Side-chain replacements in a minibinder against a Methanothrix oxidoreductase

The target was a nitroreductase family deazaflavin-dependent oxidoreductase from Methanothrix.

Target sequence: MNARIYRLFFRLLNSLFILPAFRTGLGRIVSNPVTGRVMVLILKGRRTGRTRYTPVGYATMNGRIYCYRGGRSRGAWYLNLLAEPRLEIMLPEGRIRGCAEVVTDEEEKFTALRKILKNGGLSGLVYGFNPWTVEEGVLRERMRGVKVVRITPSSPIPRDR

Starting minibinder sequence: NLRRFLRIIRKFFRNFLKDIRKVIKSSKSGEESSEEIDFYHELFQQMLTAYFIVEIIEKISEQ

Backbone model:
Amino acid sequence: MNARIYRLFFRLLNSLFILPAFRTGLGRIVSNPVTGRVMVLILKGRRTGRTRYTPVGYATMNGRIYCYRGGRSRGAWYLNLLAEPRLEIMLPEGRIRGCAEVVTDEEEKFTALRKILKNGGLSGLVYGFNPWTVEEGVLRERMRGVKVVRITPSSPIPRDR
Amino acid sequence: NLRRFLRIIRKFFRNFLKDIRKVIKSSKSGEESSEEIDFYHELFQQMLTAYFIVEIIEKISEQ
């Protein structure tokens, strides 16, 4: 496995394709249920102070935005978010500000997680289960250690997704 | 040129998909989430989004 090469290549792809699409107003096209509903986190690097742009899958619930980090992932974006929870995000609909919190309630956590996975389109195949039909106990076991983040926007988001 | 660049990216995606197929088979065997599964999920999500954009650009460039 060439993990370093993959990290470099996908960093390039984000800069050349994903970020420009969101900056030019094409987010509604490239973020969709088939390839996955995606937003871009705009974070301050905790060590460098430099702005980081990280595409992540997401869902909205009760006017709040949810994303997650896999249980074994190092998740540099997650660490940056813990260090500075106020952030900007690029939704397909536009750019907003919000404040992030880690979800501690187990029922809220897995309800949001299932909705995020349902929004992931084909990306969910990597986990080896169908998020629409998977039994709740199986989901919790397969996703043990997951961290779910809730972002409370400073202004209302246009619609639930 | 643009078409050649896009074809290089698509070739890279095809090779990456071979690795994804292996990870999918491994995860179906009931293995717990691992650092490798989480790593490939994050990249696969980005690949799917970028692939869609690449297809749109290529279609426009054919006109």

All structures were modeled, and every effect on binding is a prediction rather than a measurement.

In silico, the affinity of the F13L/I37M/L43V mutant fell far below that of the starting design. Binder F13, on helix 1, had touched target F9 and L13, while on helix 2, I37 had met target Y127 and L43 target Y6 and F10. The mutant could not be placed reliably, so lost hydrophobic packing was only a possible explanation.

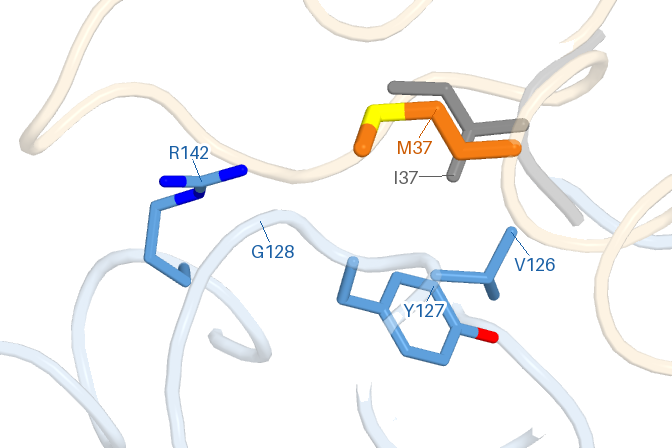
I37M near target V126 and Y127, with the old side chain gray, the new one orange and target residues blue. These views use one predicted model apiece and draw its polar contacts as dashes; the discussion ignores those that don't recur across predictions.

When T49A was modeled, the complex was stabilized, and this mutant became the best design so far. Alanine kept threonine's contacts from helix 2 to target I18 and V30, and binder I53 and I56 reached target I29. A smaller side chain without a hydroxyl may have suited this nonpolar patch.

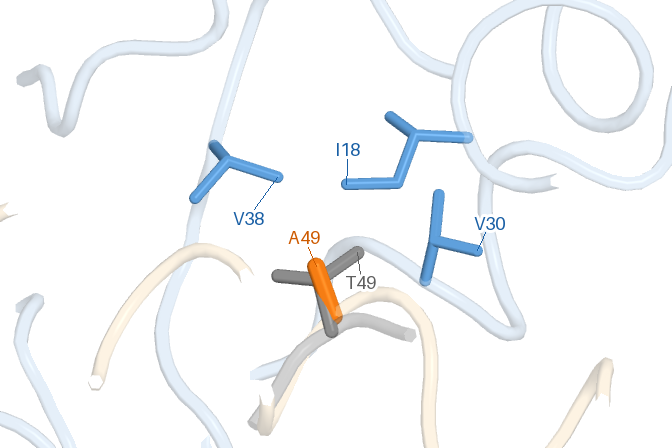
T49A beside target I18, V30 and V38.

The I24W replacement left predicted affinity about the same and was not kept. Isoleucine on helix 1 had touched target L125 and V126, whereas tryptophan met only L125, so its added bulk apparently offered no advantage.

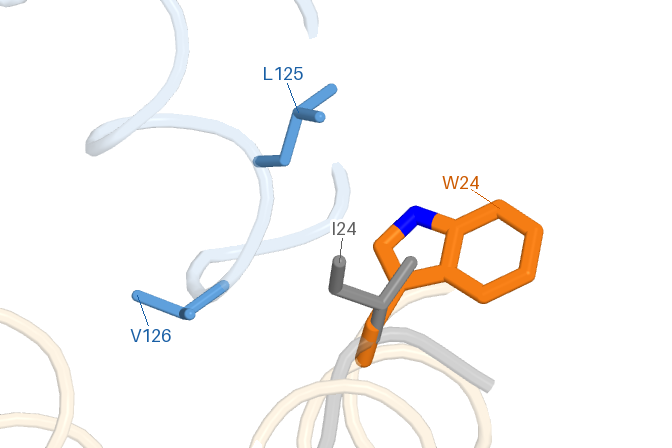
I24W beside target L125 and V126.

The L43F mutant's computed affinity was on par with the best design so far, and leucine stayed. The ring preserved contacts with target Y6 and F10 and added R7, suggesting room for a larger residue but little benefit from it alone.

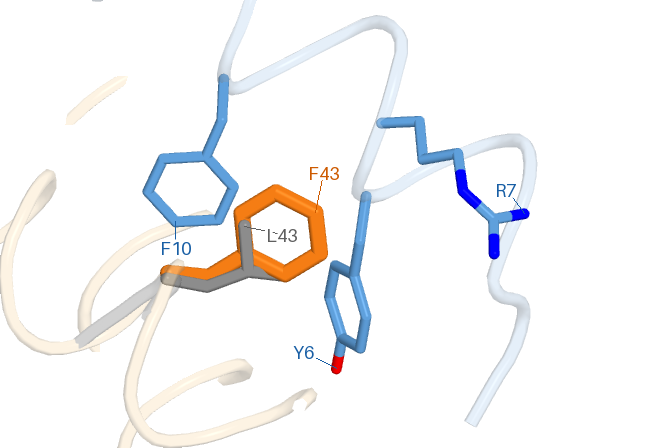
L43F beside target Y6, R7 and F10.

Modeling E42K with L43A destabilized the complex, and both were dropped. Binder position 42, on helix 2, only grazed the target with either side chain. A43 kept target F10 but lost Y6, and binder Q46 lost its hydrogen bond to target N14. Reduced packing may have contributed, although the charge reversal could not be excluded.

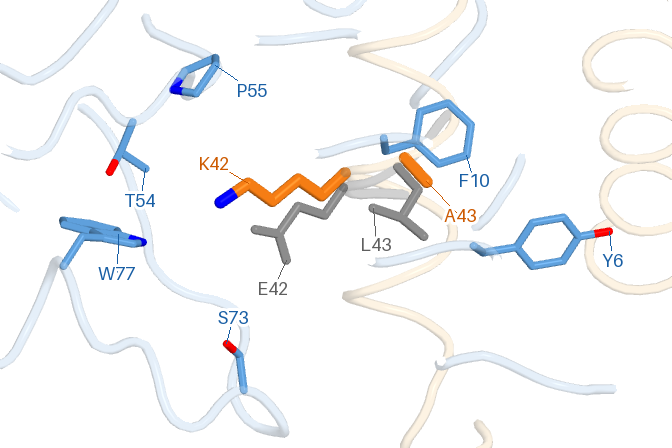
L43A and E42K with target Y6, F10, T54, P55 and S73.

Together, F39D, Q46N and L48T sharply lowered predicted affinity and were discarded. On helix 2, F39 had rested against target A3, Y6 and R7, Q46 had hydrogen-bonded to target N14, and L48 had met target T35, L122 and S123. The smaller side chains may have fallen short of these partners, but no dependable binding mode emerged.

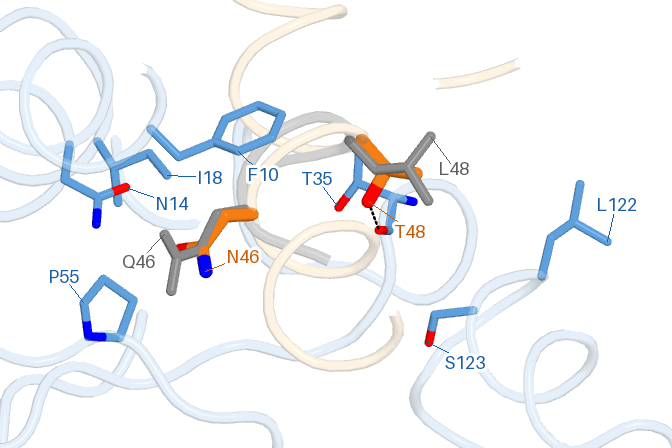
Q46N and L48T with target N14, T35, P55 and L122.

In silico, the Q45L mutant's affinity roughly matched the best design so far, which was retained. Leucine on helix 2 gave up a hydrogen bond to the target G57 backbone, kept V38 and S123, and added G36 and V56. The new packing plausibly offset the lost bond.

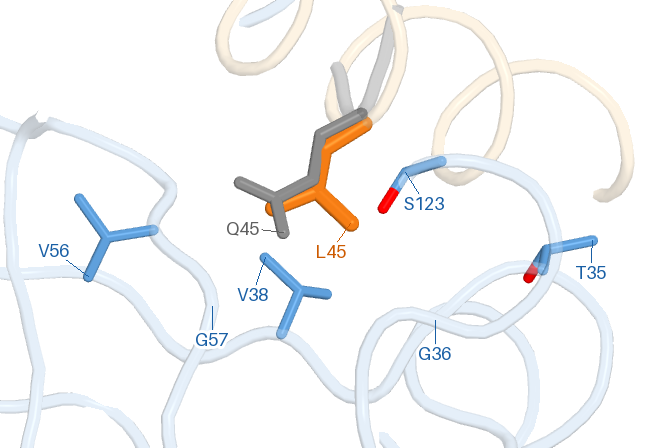
Q45L among target G36, V38, V56, G57 and S123.

When E42R, F52Y and I53V were modeled, the complex was greatly destabilized, and none was kept. Binder R42 found no consistent partner, and Y52 still met target T35. On helix 2, V53 retained target F17 but lost A21, I29 and V30, making reduced hydrophobic coverage one plausible cause.

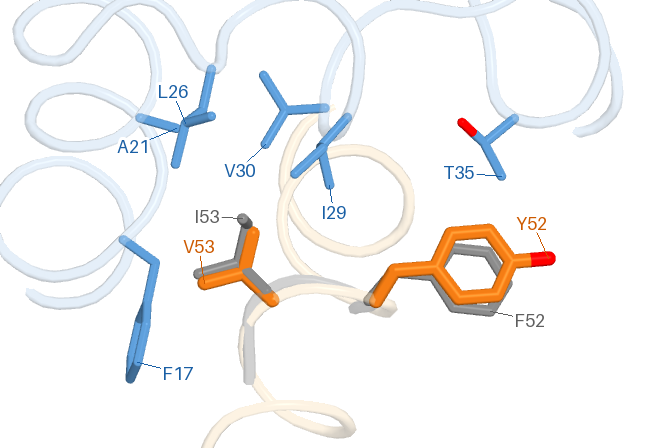
I53V and F52Y with target F17, A21, I29, V30 and T35.

Combining Y40I with I56V cut predicted affinity steeply, and the pair was rejected. Binder position 40 exchanged target Y6 for M1, while the shorter V56 no longer reached target I29. Either change on helix 2 could have been responsible.

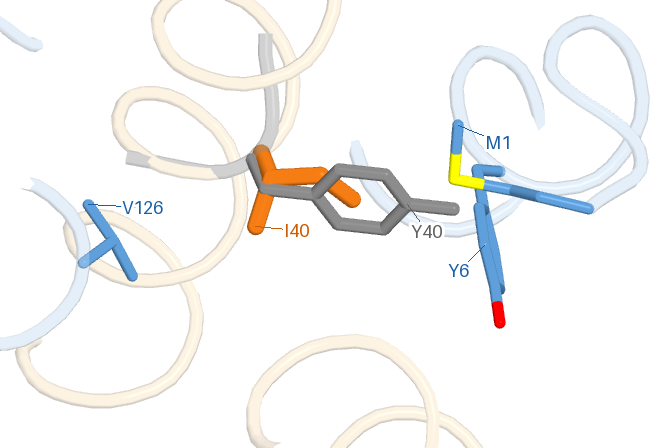
Y40I near target M1, Y6 and V126.

The F39E/L43F/Q45L mutant's computed affinity improved, making it the best design so far. Binder E39 traded aromatic packing for a salt bridge with target R7, which F43 also touched, and L45 lay against target V38, G120 and S123. Binder E32, in the loop, gained a salt bridge with target R144. Since L43F and Q45L had each been neutral alone, the benefit may have come from F39E or from the combination.

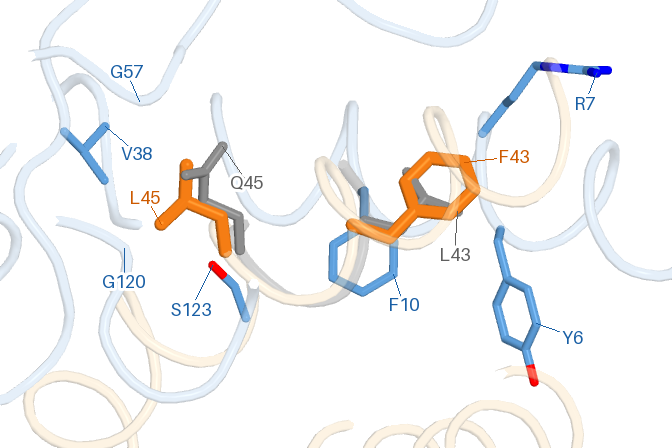
Q45L and L43F with target Y6, R7, F10, V38 and S123.

With E35S, the modeled complex was about as stable as before, and glutamate stayed. Serine, early in helix 2, lost the contact with target G71 and only brushed R72. New hydrogen bonds from binder D38 to the backbone of those residues may have balanced losses that included the E32 salt bridge.

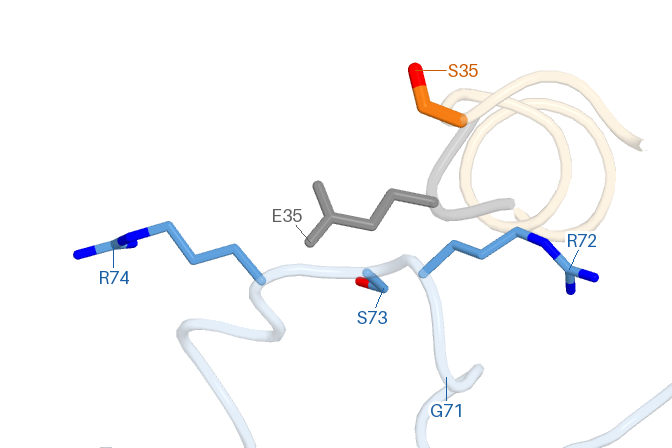
E35S beside target G71, R72, S73 and R74.

Introducing F16L, D19S and E32Q greatly reduced predicted affinity, so none was carried forward. On helix 1, L16 still touched target Y6 and F10, but S19 lacked aspartate's hydrogen bonds to target N2 and Y6. Binder Q32 lost the salt bridge to target R144. These polar losses offered an explanation, though the missing ring might also have mattered.

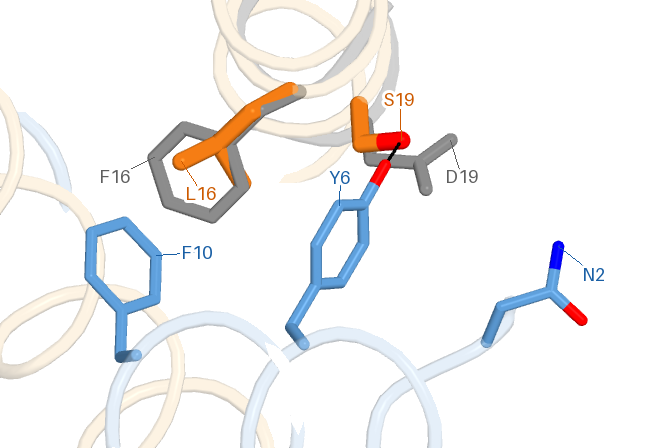
F16L and D19S beside target N2, Y6 and F10.

In silico, the E32F/Y40E/L45M mutant's affinity dropped far below the best design so far, which stood. Binder E32 had paired with target R144, Y40 had touched target Y6, and L45 had met target V38, G120 and S123. Removing a charge pair or putting a charge beside an aromatic ring could have hurt, but the modeled complex was too uncertain to tell.

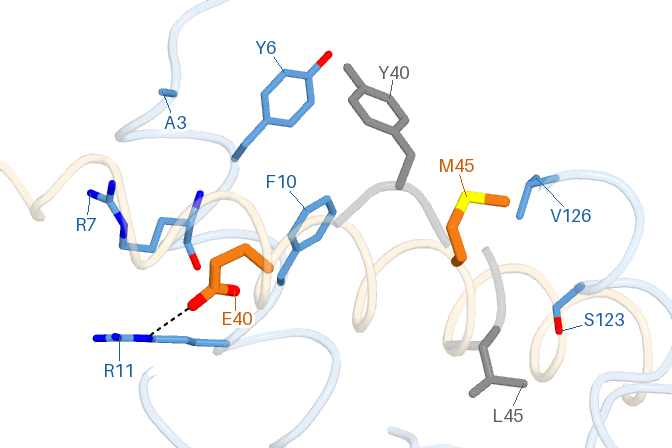
L45M and Y40E with target Y6, R7, F10 and S123.

When S34Q and A50I were modeled, the complex was stabilized, and both helix 2 replacements were kept. Glutamine reached target V146, where serine had lacked a regular partner. Isoleucine retained alanine's contacts with target L13 and I18 and added F17, perhaps filling that hydrophobic surface more fully. Neither was tested alone.

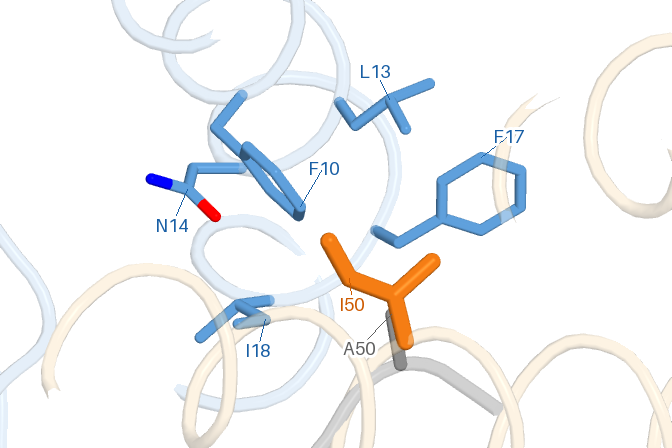
A50I beside target L13, F17 and I18.

The F5W replacement kept predicted affinity essentially unchanged and was not adopted. Phenylalanine on helix 1 had touched target F17, whereas tryptophan made no lasting contact, suggesting that this position contributed little.

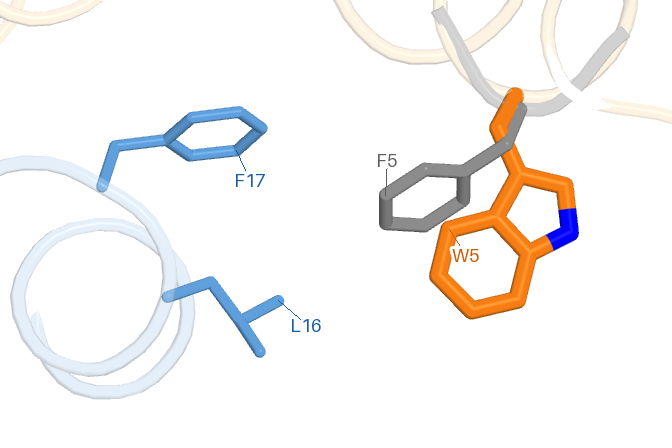
F5W near target L16 and F17.

The F16Y/D19Y/F52E mutant's computed affinity declined sharply, leaving the best design so far in place. Binder F16 had lain against target Y6 and F10, D19 had hydrogen-bonded to target N2 and Y6, and F52 had met target I29 and T35. Without a trustworthy structure, crowding at position 19 and misplaced polarity at 16 and 52 remained conjectures.

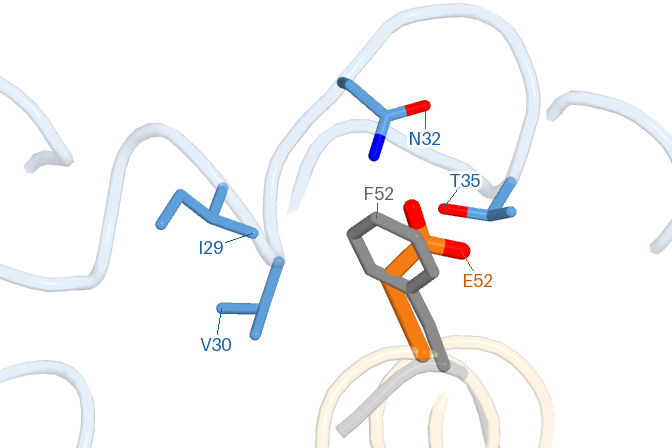
F52E near target I29, V30, N32 and T35.

Modeling E35D with Y40E strongly destabilized the complex, and neither was retained. Binder E35 had touched target R74 and shared a backbone hydrogen bond with G71, while binder Y40 had met target M1 and Y6. No reliable arrangement was found. Every mutant lacking Y40 had fared far worse, hinting that its ring mattered, although it was never replaced alone.

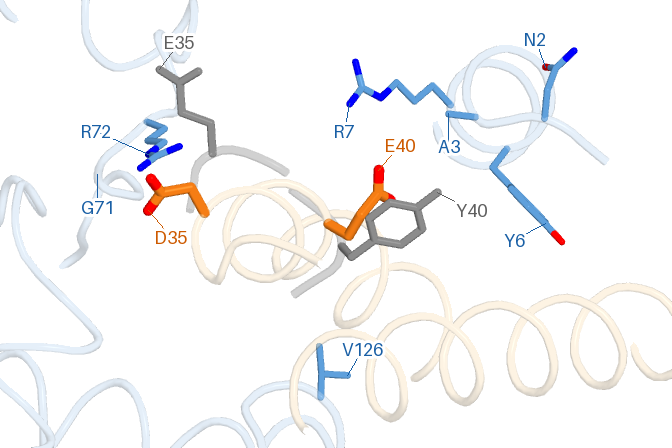
E35D and Y40E with target Y6, R7, G71 and R72.

The best design overall carried S34Q, F39E, L43F, Q45L, T49A and A50I. Its interface was modeled with confidence, and it was predicted to bind far better than the starting design.

Final sequence: NLRRFLRIIRKFFRNFLKDIRKVIKSSKSGEESQEEIDEYHEFFLQMLAIYFIVEIIEKISEQ

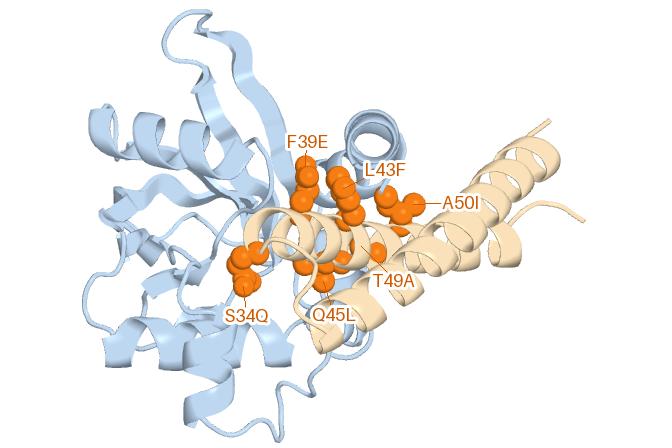
The final complex, with the target pale blue, the binder pale orange and side chains differing from the start as orange spheres.

Overall, the predictions favored a hydrophobic binder face with polar partners around it. Aromatic residues at binder positions 12, 13, 16, 40 and 43 covered the target helix bearing Y6 and F10, although leucine served equally at 43 when compared alone. The patch around target F17, I18 and V30 suited a small alanine at 49, with isoleucines at 50 and 53. Binder L45, L48 and F52 extended the packing across target V38, L122 and I29. The favored polar set comprised E39 opposite target R7, D19 hydrogen-bonded to target N2 and Y6, Q46 bonded to target N14, and Q34 against target V146. Tryptophan at binder position 5 or 24 brought no predicted gain. The predictions disfavored combinations that shortened binder residues 19, 43, 46 or 53, replaced Y40, or put a charge at 52, though none of these changes was examined on its own.